# Designing a nanobody against a Bacteroides cellulosilyticus peptidase S24/S26A/S26B/S26C domain-containing protein

Target sequence: MAGAFSGDQVVLDYECERFVVPTFKGAEFLISVKGSSMYPKYNSGDIVACKRIPLQDIYFQWNKVYVLDTDQGALIKRVKPGSDKNHILIVSDNTNYDPFELPLSRIYNVALVIGVIRLE

Starting nanobody, numbered sequentially along the chain: EVQLQASGGGLVQAGGSLRLSCAASRSLSSFRILGWYRQAPGKQRELVASILSDGSTNYPDSVKGRFAISRDNAENTVYLQMNSLKPEDTAVYYCNTRTFFLQEFWGQGTQVTVSS

Predicted complex (target, then binder):
């Protein structure tokens, strides 16, 4: 193990490296934000802490930010109810990006964003 | 699942060049890390090049300056340009990816043989 755990710190995987970060309850891994689609909520270069959500038991918390592993790439977006139970609405917080629907069948993995680490 | 198809290996004289290709069955934007590994007979598999989603690259000293990894997002393809090849570069070369969800996928190998 790359380090020791304490009550206020954990070691999480990020790319090919391991990071010691403040404890985010339930966090399992870190992903960097790329692009501007979630501005002003997230800036490019921010690091988000993620908790995996099993697909077979998925209950989206509407209007929360998720990381979605899809056939067209990984997305960091706000999720709202879709047109039916098999779709979700993908919303960028940057209003220059239009929302779109995504069928659940095109999603391989889901994680809830539960924290952010931002360097100034 | 992710399918990775490596190609471009072959026989080449020392000092020569080869370009390996790895076609992925998903958009390269699904992957955090794309890389090439090699394994010579009787040796452990070793990394020879990696490229992260931000474009940063990594090479071990044994190939630095001679090998270059690149990607073409439109073609969903990762390349390894190998120059100034040496007999010790002879190995089976494998492409590898890791998703943002830490899933790892391996391609089938392609043989590179460098004759003196």

All structures and effects here are computed predictions of how the two proteins fit together, not measurements.

## 1. D54Q and F100W

What do D54Q in CDR2 and F100W in CDR3 do to the starting nanobody? The mutant comes out behind in the prediction, so the starting design stays. Neither has a reliable placement on the target, leaving no contacts to explain the difference.

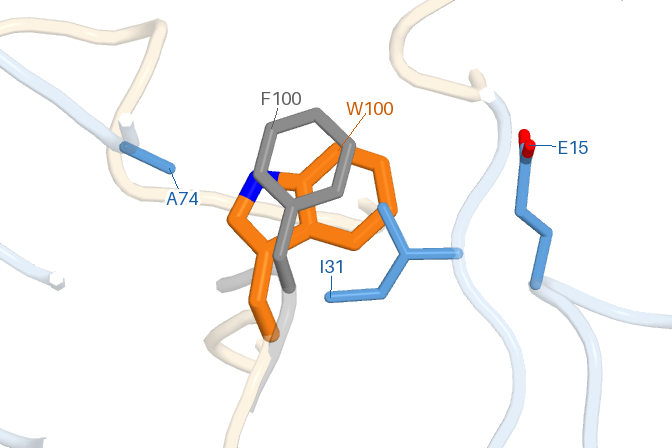
F100W near target E15, I31 and A74, with the old side chain gray, the new one orange and target residues blue. Here and below, any dashes link polar atoms that lie close in one sampled model; a bond that most other predictions lack is treated as absent in the text.

## 2. S30R, L52Y and F100W

What if F100W comes with S30R in CDR1 and L52Y in CDR2? This mutant comes out ahead in the prediction and becomes the best design so far. A defined binding mode appears: binder R30 forms a salt bridge with target D69 and lies against target Y108, while binder W100 rests on target I31, G73 and A74. Binder Y52 makes no consistent contact. The charge pair may help anchor the nanobody, though no substitution is isolated.

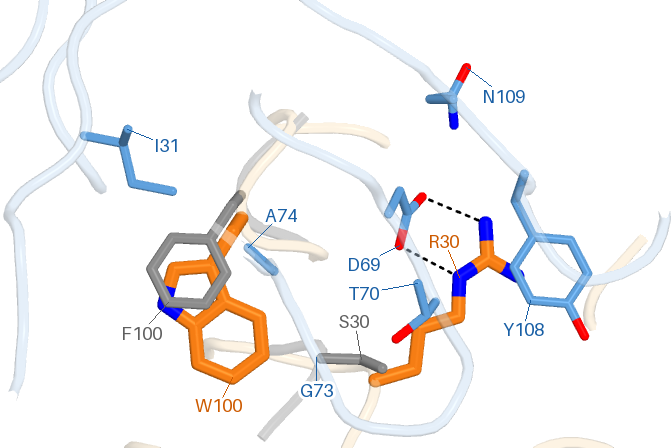
S30R and F100W with target I31, D69, G73, A74 and Y108.

## 3. R26P, S29T and F101Q

How do R26P, S29T and F101Q affect this design? They are predicted to be harmless but no help, and are not kept. The nanobody sits differently. Its P26 loses arginine's hydrogen bond to target Y108, and T29 trades target Q72 and G73 for a faint touch on C16. Binder Q101 leaves the largely hydrophobic patch around target F29, V67 and V110 for target E15 and S32. The new arrangement may offset the losses.

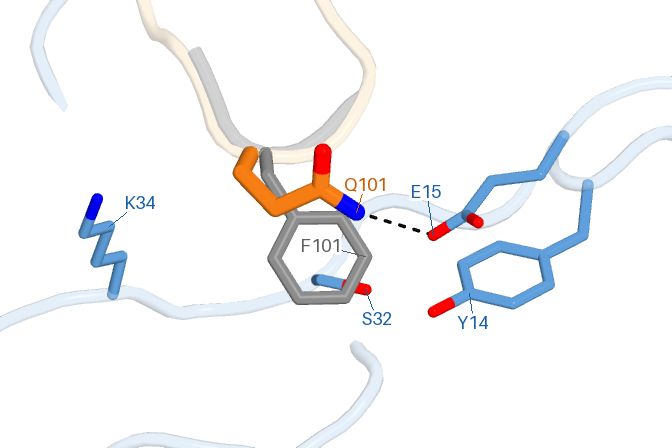
F101Q with target Y14, E15, S32 and K34, the old binder overlaid on the new pose.

## 4. R32K, R98K and W100Y

Do the conservative substitutions R32K, R98K and W100Y matter? Together they are predicted to stabilize the complex, and all are kept. Binder K32 preserves the salt bridge to target E15, Y100 covers the same residues as tryptophan, and K98 only grazes target C16, where arginine packed. Binder R30 adds contact with target T70. These small changes do not clearly explain the gain.

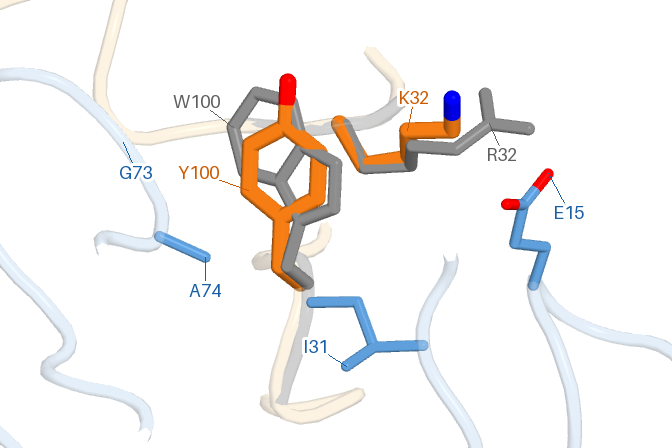
W100Y and R32K with target E15, I31, G73 and A74.

## 5. D54Q and F101W

What happens when D54Q is paired with F101W? The mutant comes out ahead in the prediction and becomes the best design so far. Binder D54 had no stable contact, whereas Q54 hydrogen-bonds to target S32 and, through backbone, to target E15. Removing a negative charge near that glutamate plausibly helps here, although D54Q brought no gain in the unanchored first mutant.

Binder W101 occupies much the same patch as phenylalanine and adds a hydrogen bond to the backbone of target V110. The nanobody also shifts: its R26 gains a salt bridge to target D71, while its S29 loosens from target Q72 and G73.

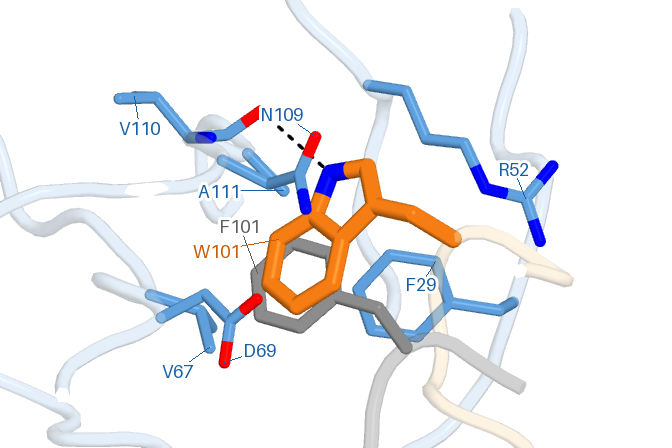
F101W with target F29, R52, V67, D69, N109, V110 and A111.

## 6. R30E, Y52N and Y100M

Can the interface accommodate R30E, Y52N and Y100M? They are predicted to destabilize the complex severely and are dropped. No reliable binding mode remains. Binder E30 would put a negative charge beside target D69, while the other substitutions remove rings that lay against target E15 and C16, and F29, I31 and A74.

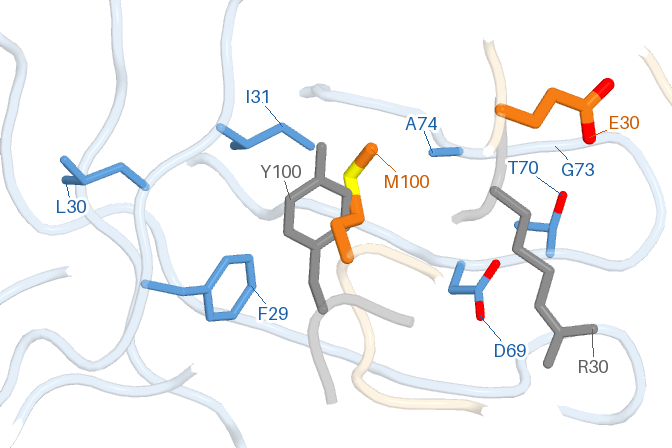
Y100M and R30E with target F29, I31, D69 and A74.

## 7. G55R and L102Y

What follows from the larger side chains of G55R and L102Y? The mutant falls far behind in the prediction, with no dependable placement, and is discarded. Binder G55 made a backbone hydrogen bond to target E15, and L102 rested against target R52. Extra bulk may crowd either site.

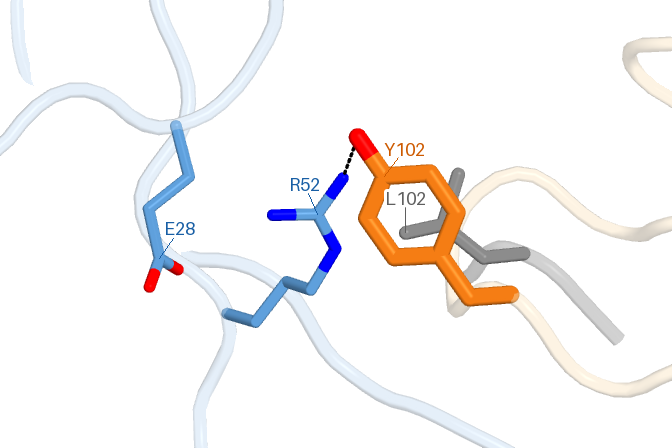
L102Y with target E28 and R52.

## 8. Y52L and W101F

What does restoring two original residues, through Y52L and W101F, do? The pair is predicted to be harmful, so it is not kept. Binder L52 merely brushes target C16, where tyrosine covered both E15 and C16. Binder F101 still fills its patch but lacks tryptophan's ring NH, and the hydrogen bond to target V110 disappears. The nanobody shifts, also breaking its R26 salt bridge to target D71.

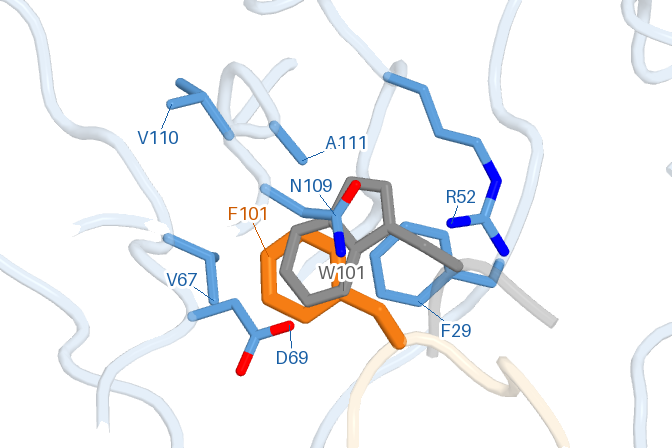
W101F with target F29, R52, V67, D69 and V110.

## 9. S56I, W101L and Q103N

How does the design respond to S56I, W101L and Q103N? It drops far behind in the prediction, with no trustworthy binding mode, and the substitutions are set aside. Binder I56 lacks serine's hydroxyl for bonding to target E15, L101 offers less surface than tryptophan, and N103 may be too short for glutamine's hydrogen bond to target N109.

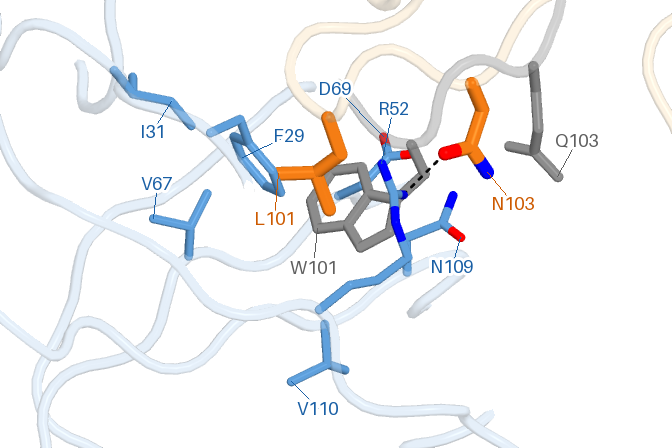
W101L and Q103N with target F29, V67, N109 and V110.

## 10. R30W, K32N and W101S

What is the effect of R30W, K32N and W101S? They are predicted to be very harmful and are dropped. The nanobody has no settled position. Its K32 only grazed target D13, so the likelier causes are losing the charge paired with target D69 and the large ring covering target F29 and V67.

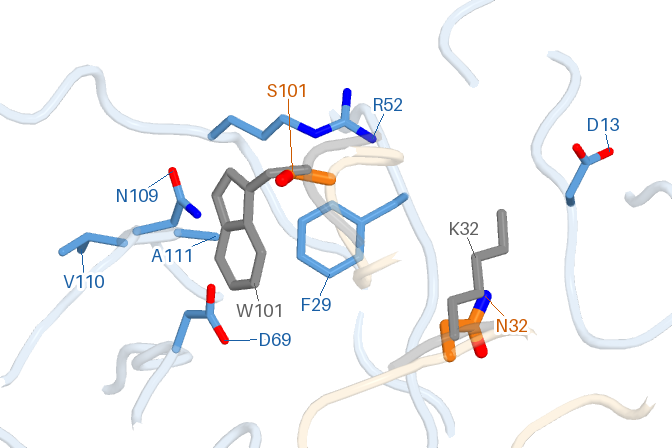
W101S and K32N with target D13, F29, R52 and V110, the mutant overlaid on the earlier pose.

## 11. R26I, Q54T and Y100L

Where do R26I, Q54T and Y100L leave the design? It lands far behind in the prediction, without a defined placement, and the best design so far stands. Binder I26 cannot form a salt bridge with target D71, T54 may not reach target S32, and L100 lacks tyrosine's flat face for target F29 and I31.

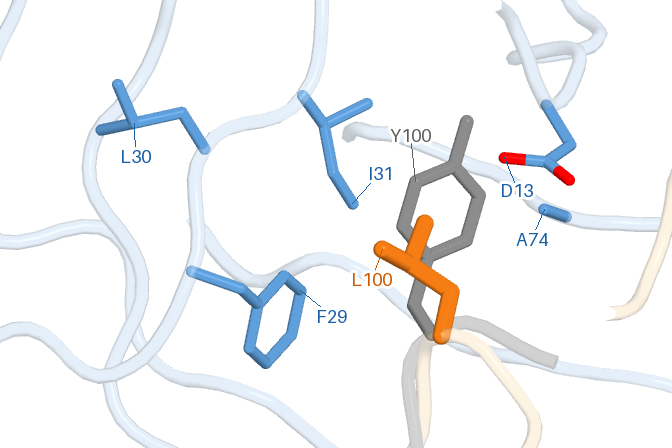
Y100L with target F29, I31 and A74.

## 12. Y52L and S56G

What do the smaller CDR2 residues of Y52L and S56G change? They are predicted to destabilize the complex and are not kept. Binder L52 reaches target E15 but not C16, and G56 loses serine's hydrogen bonds to target E15. Both mutants carrying Y52L fall behind, suggesting that the ring is useful, though neither isolates it.

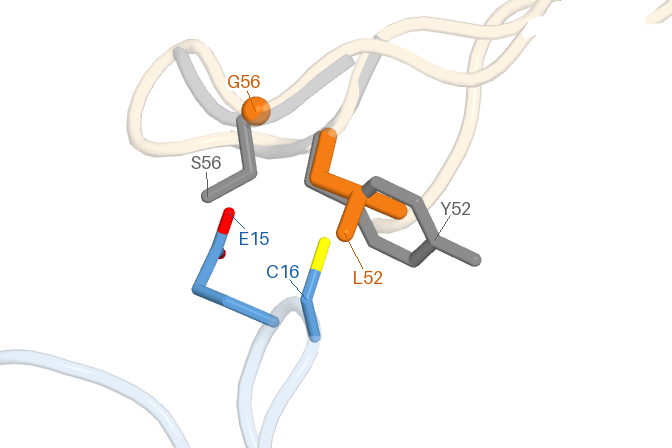
S56G and Y52L with target E15 and C16.

## 13. S29P, R30Y and Y100T

How do S29P, R30Y and Y100T fare? The prediction puts this mutant far behind, with no credible binding mode, so it is discarded. Binder S29 made little contact, but proline could distort CDR1. Binder Y30 gives up the salt bridge to target D69, and T100 would cover less of target F29 and I31.

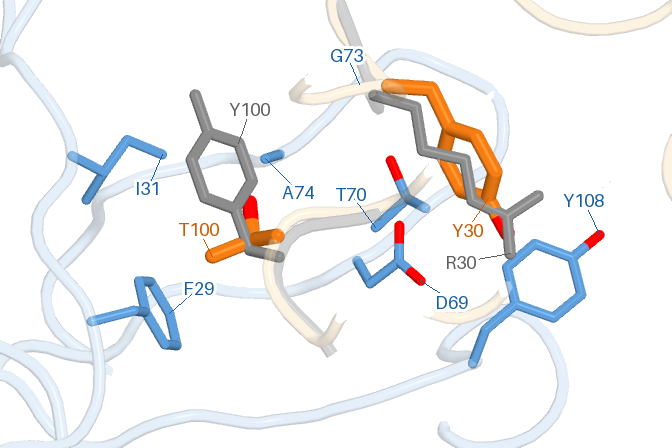
R30Y and Y100T with target F29, I31, D69 and Y108, the mutant overlaid on the earlier pose.

## 14. S27P, R30K and S56P

What comes of S27P, R30K and S56P? They are predicted to destabilize the complex greatly, leaving its arrangement uncertain, and are dropped. Proline has no backbone NH, which may disrupt the hydrogen bonds from binder S27 to target D71 and binder S56 to target E15. Binder K30 stays positive, but the prolines obscure whether lysine could replace arginine.

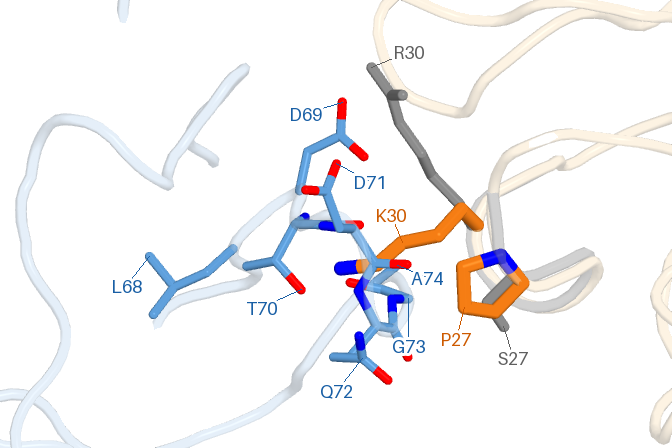
R30K and S27P with target D69, D71 and Q72, the mutant overlaid on the earlier pose.

## 15. Y52M, S53Y and S56T

How does CDR2 take Y52M, S53Y and S56T? The mutant comes out behind in the prediction and is not kept. Binder M52 and T56 preserve their predecessors' contacts with target E15 and C16. Binder Y53 swaps serine's side-chain hydrogen bond to target E15 for a backbone one and meets target K34. With so much retained, the contacts leave the decline largely unexplained.

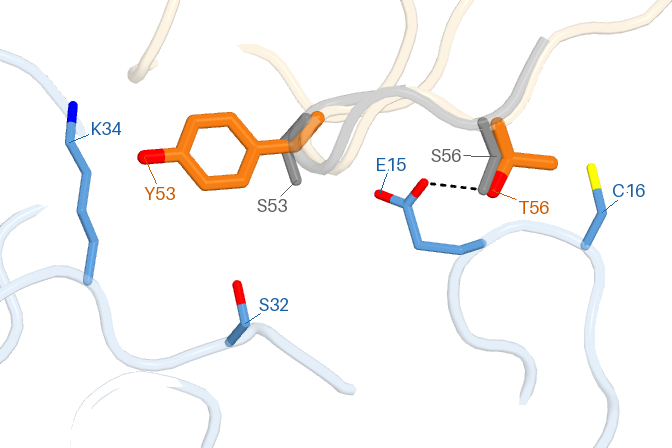
S56T and S53Y with target E15, C16, S32 and K34.

## 16. S29D, Y52S and S53N

What do S29D, Y52S and S53N bring? The combination is predicted to be strongly harmful and is discarded. No reliable placement survives. Binder S52 removes the ring over target E15 and C16, N53 may disturb a hydrogen bond to that glutamate, and D29 adds negative charge to a loop facing target D69 and D71.

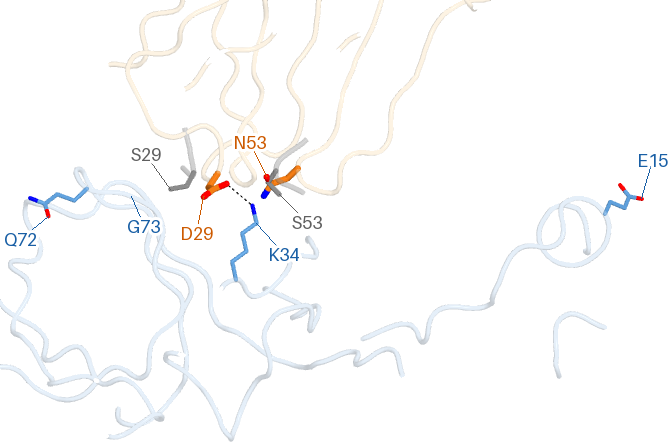
S29D and S53N with target E15, K34, Q72 and G73.

## 17. R26K, S56D and L102I

What results from R26K, S56D and L102I? The mutant comes out far behind in the prediction, with no defined binding mode, and is dropped. Binder D56 would probably repel target E15. The milder changes might also disturb binder contacts, at 26 with target D71 and at 102 with target R52.

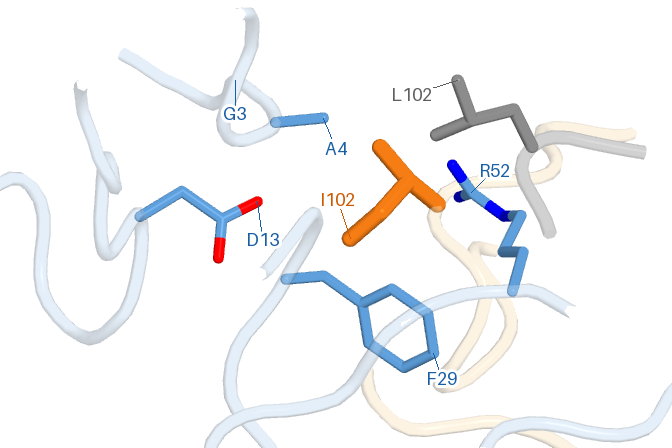
L102I with target D13, F29 and R52.

## What this target wants from a binder

Mutant 5 is the best overall, carrying S30R, R32K, L52Y, D54Q, R98K, F100Y and F101W. It comes out far ahead of the start in the prediction, with a moderately confident interface.

Final sequence: EVQLQASGGGLVQAGGSLRLSCAASRSLSRFKILGWYRQAPGKQRELVASIYSQGSTNYPDSVKGRFAISRDNAENTVYLQMNSLKPEDTAVYYCNTKTYWLQEFWGQGTQVTVSS

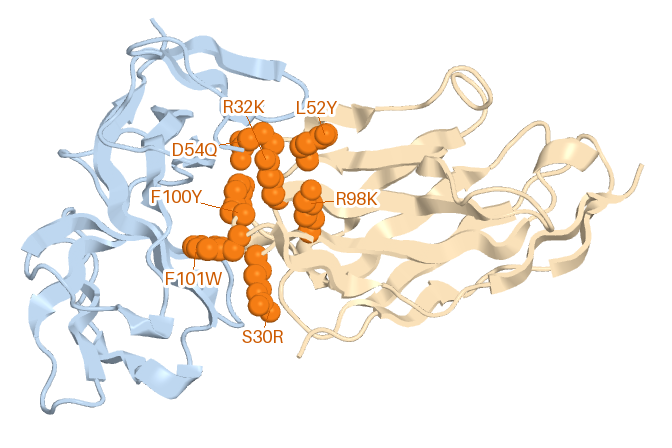
The final complex, with the target pale blue, the binder pale orange and side chains that differ from the start as orange spheres.

Because substitutions came in groups, preferences at single positions are inferences. In CDR1, the predictions favor arginines at 26 and 30, paired with target D71 and D69. In CDR2, they favor tyrosine at 52 over target E15 and C16, followed by neutral S53, Q54, G55 and S56, which surround target E15 with hydrogen bonds.

In CDR3, they favor aromatics: tyrosine at 100 against target F29, I31 and A74, and tryptophan at 101 across the patch around target F29, V67 and V110. Binder L102 and Q103 add contacts with target R52 and N109.

In this binding mode, the predictions argue against acidic residues facing the target's carboxylates, prolines where the backbone forms hydrogen bonds, extra bulk at binder 55 or 102, and non-aromatic replacements at binder 52, 100 or 101.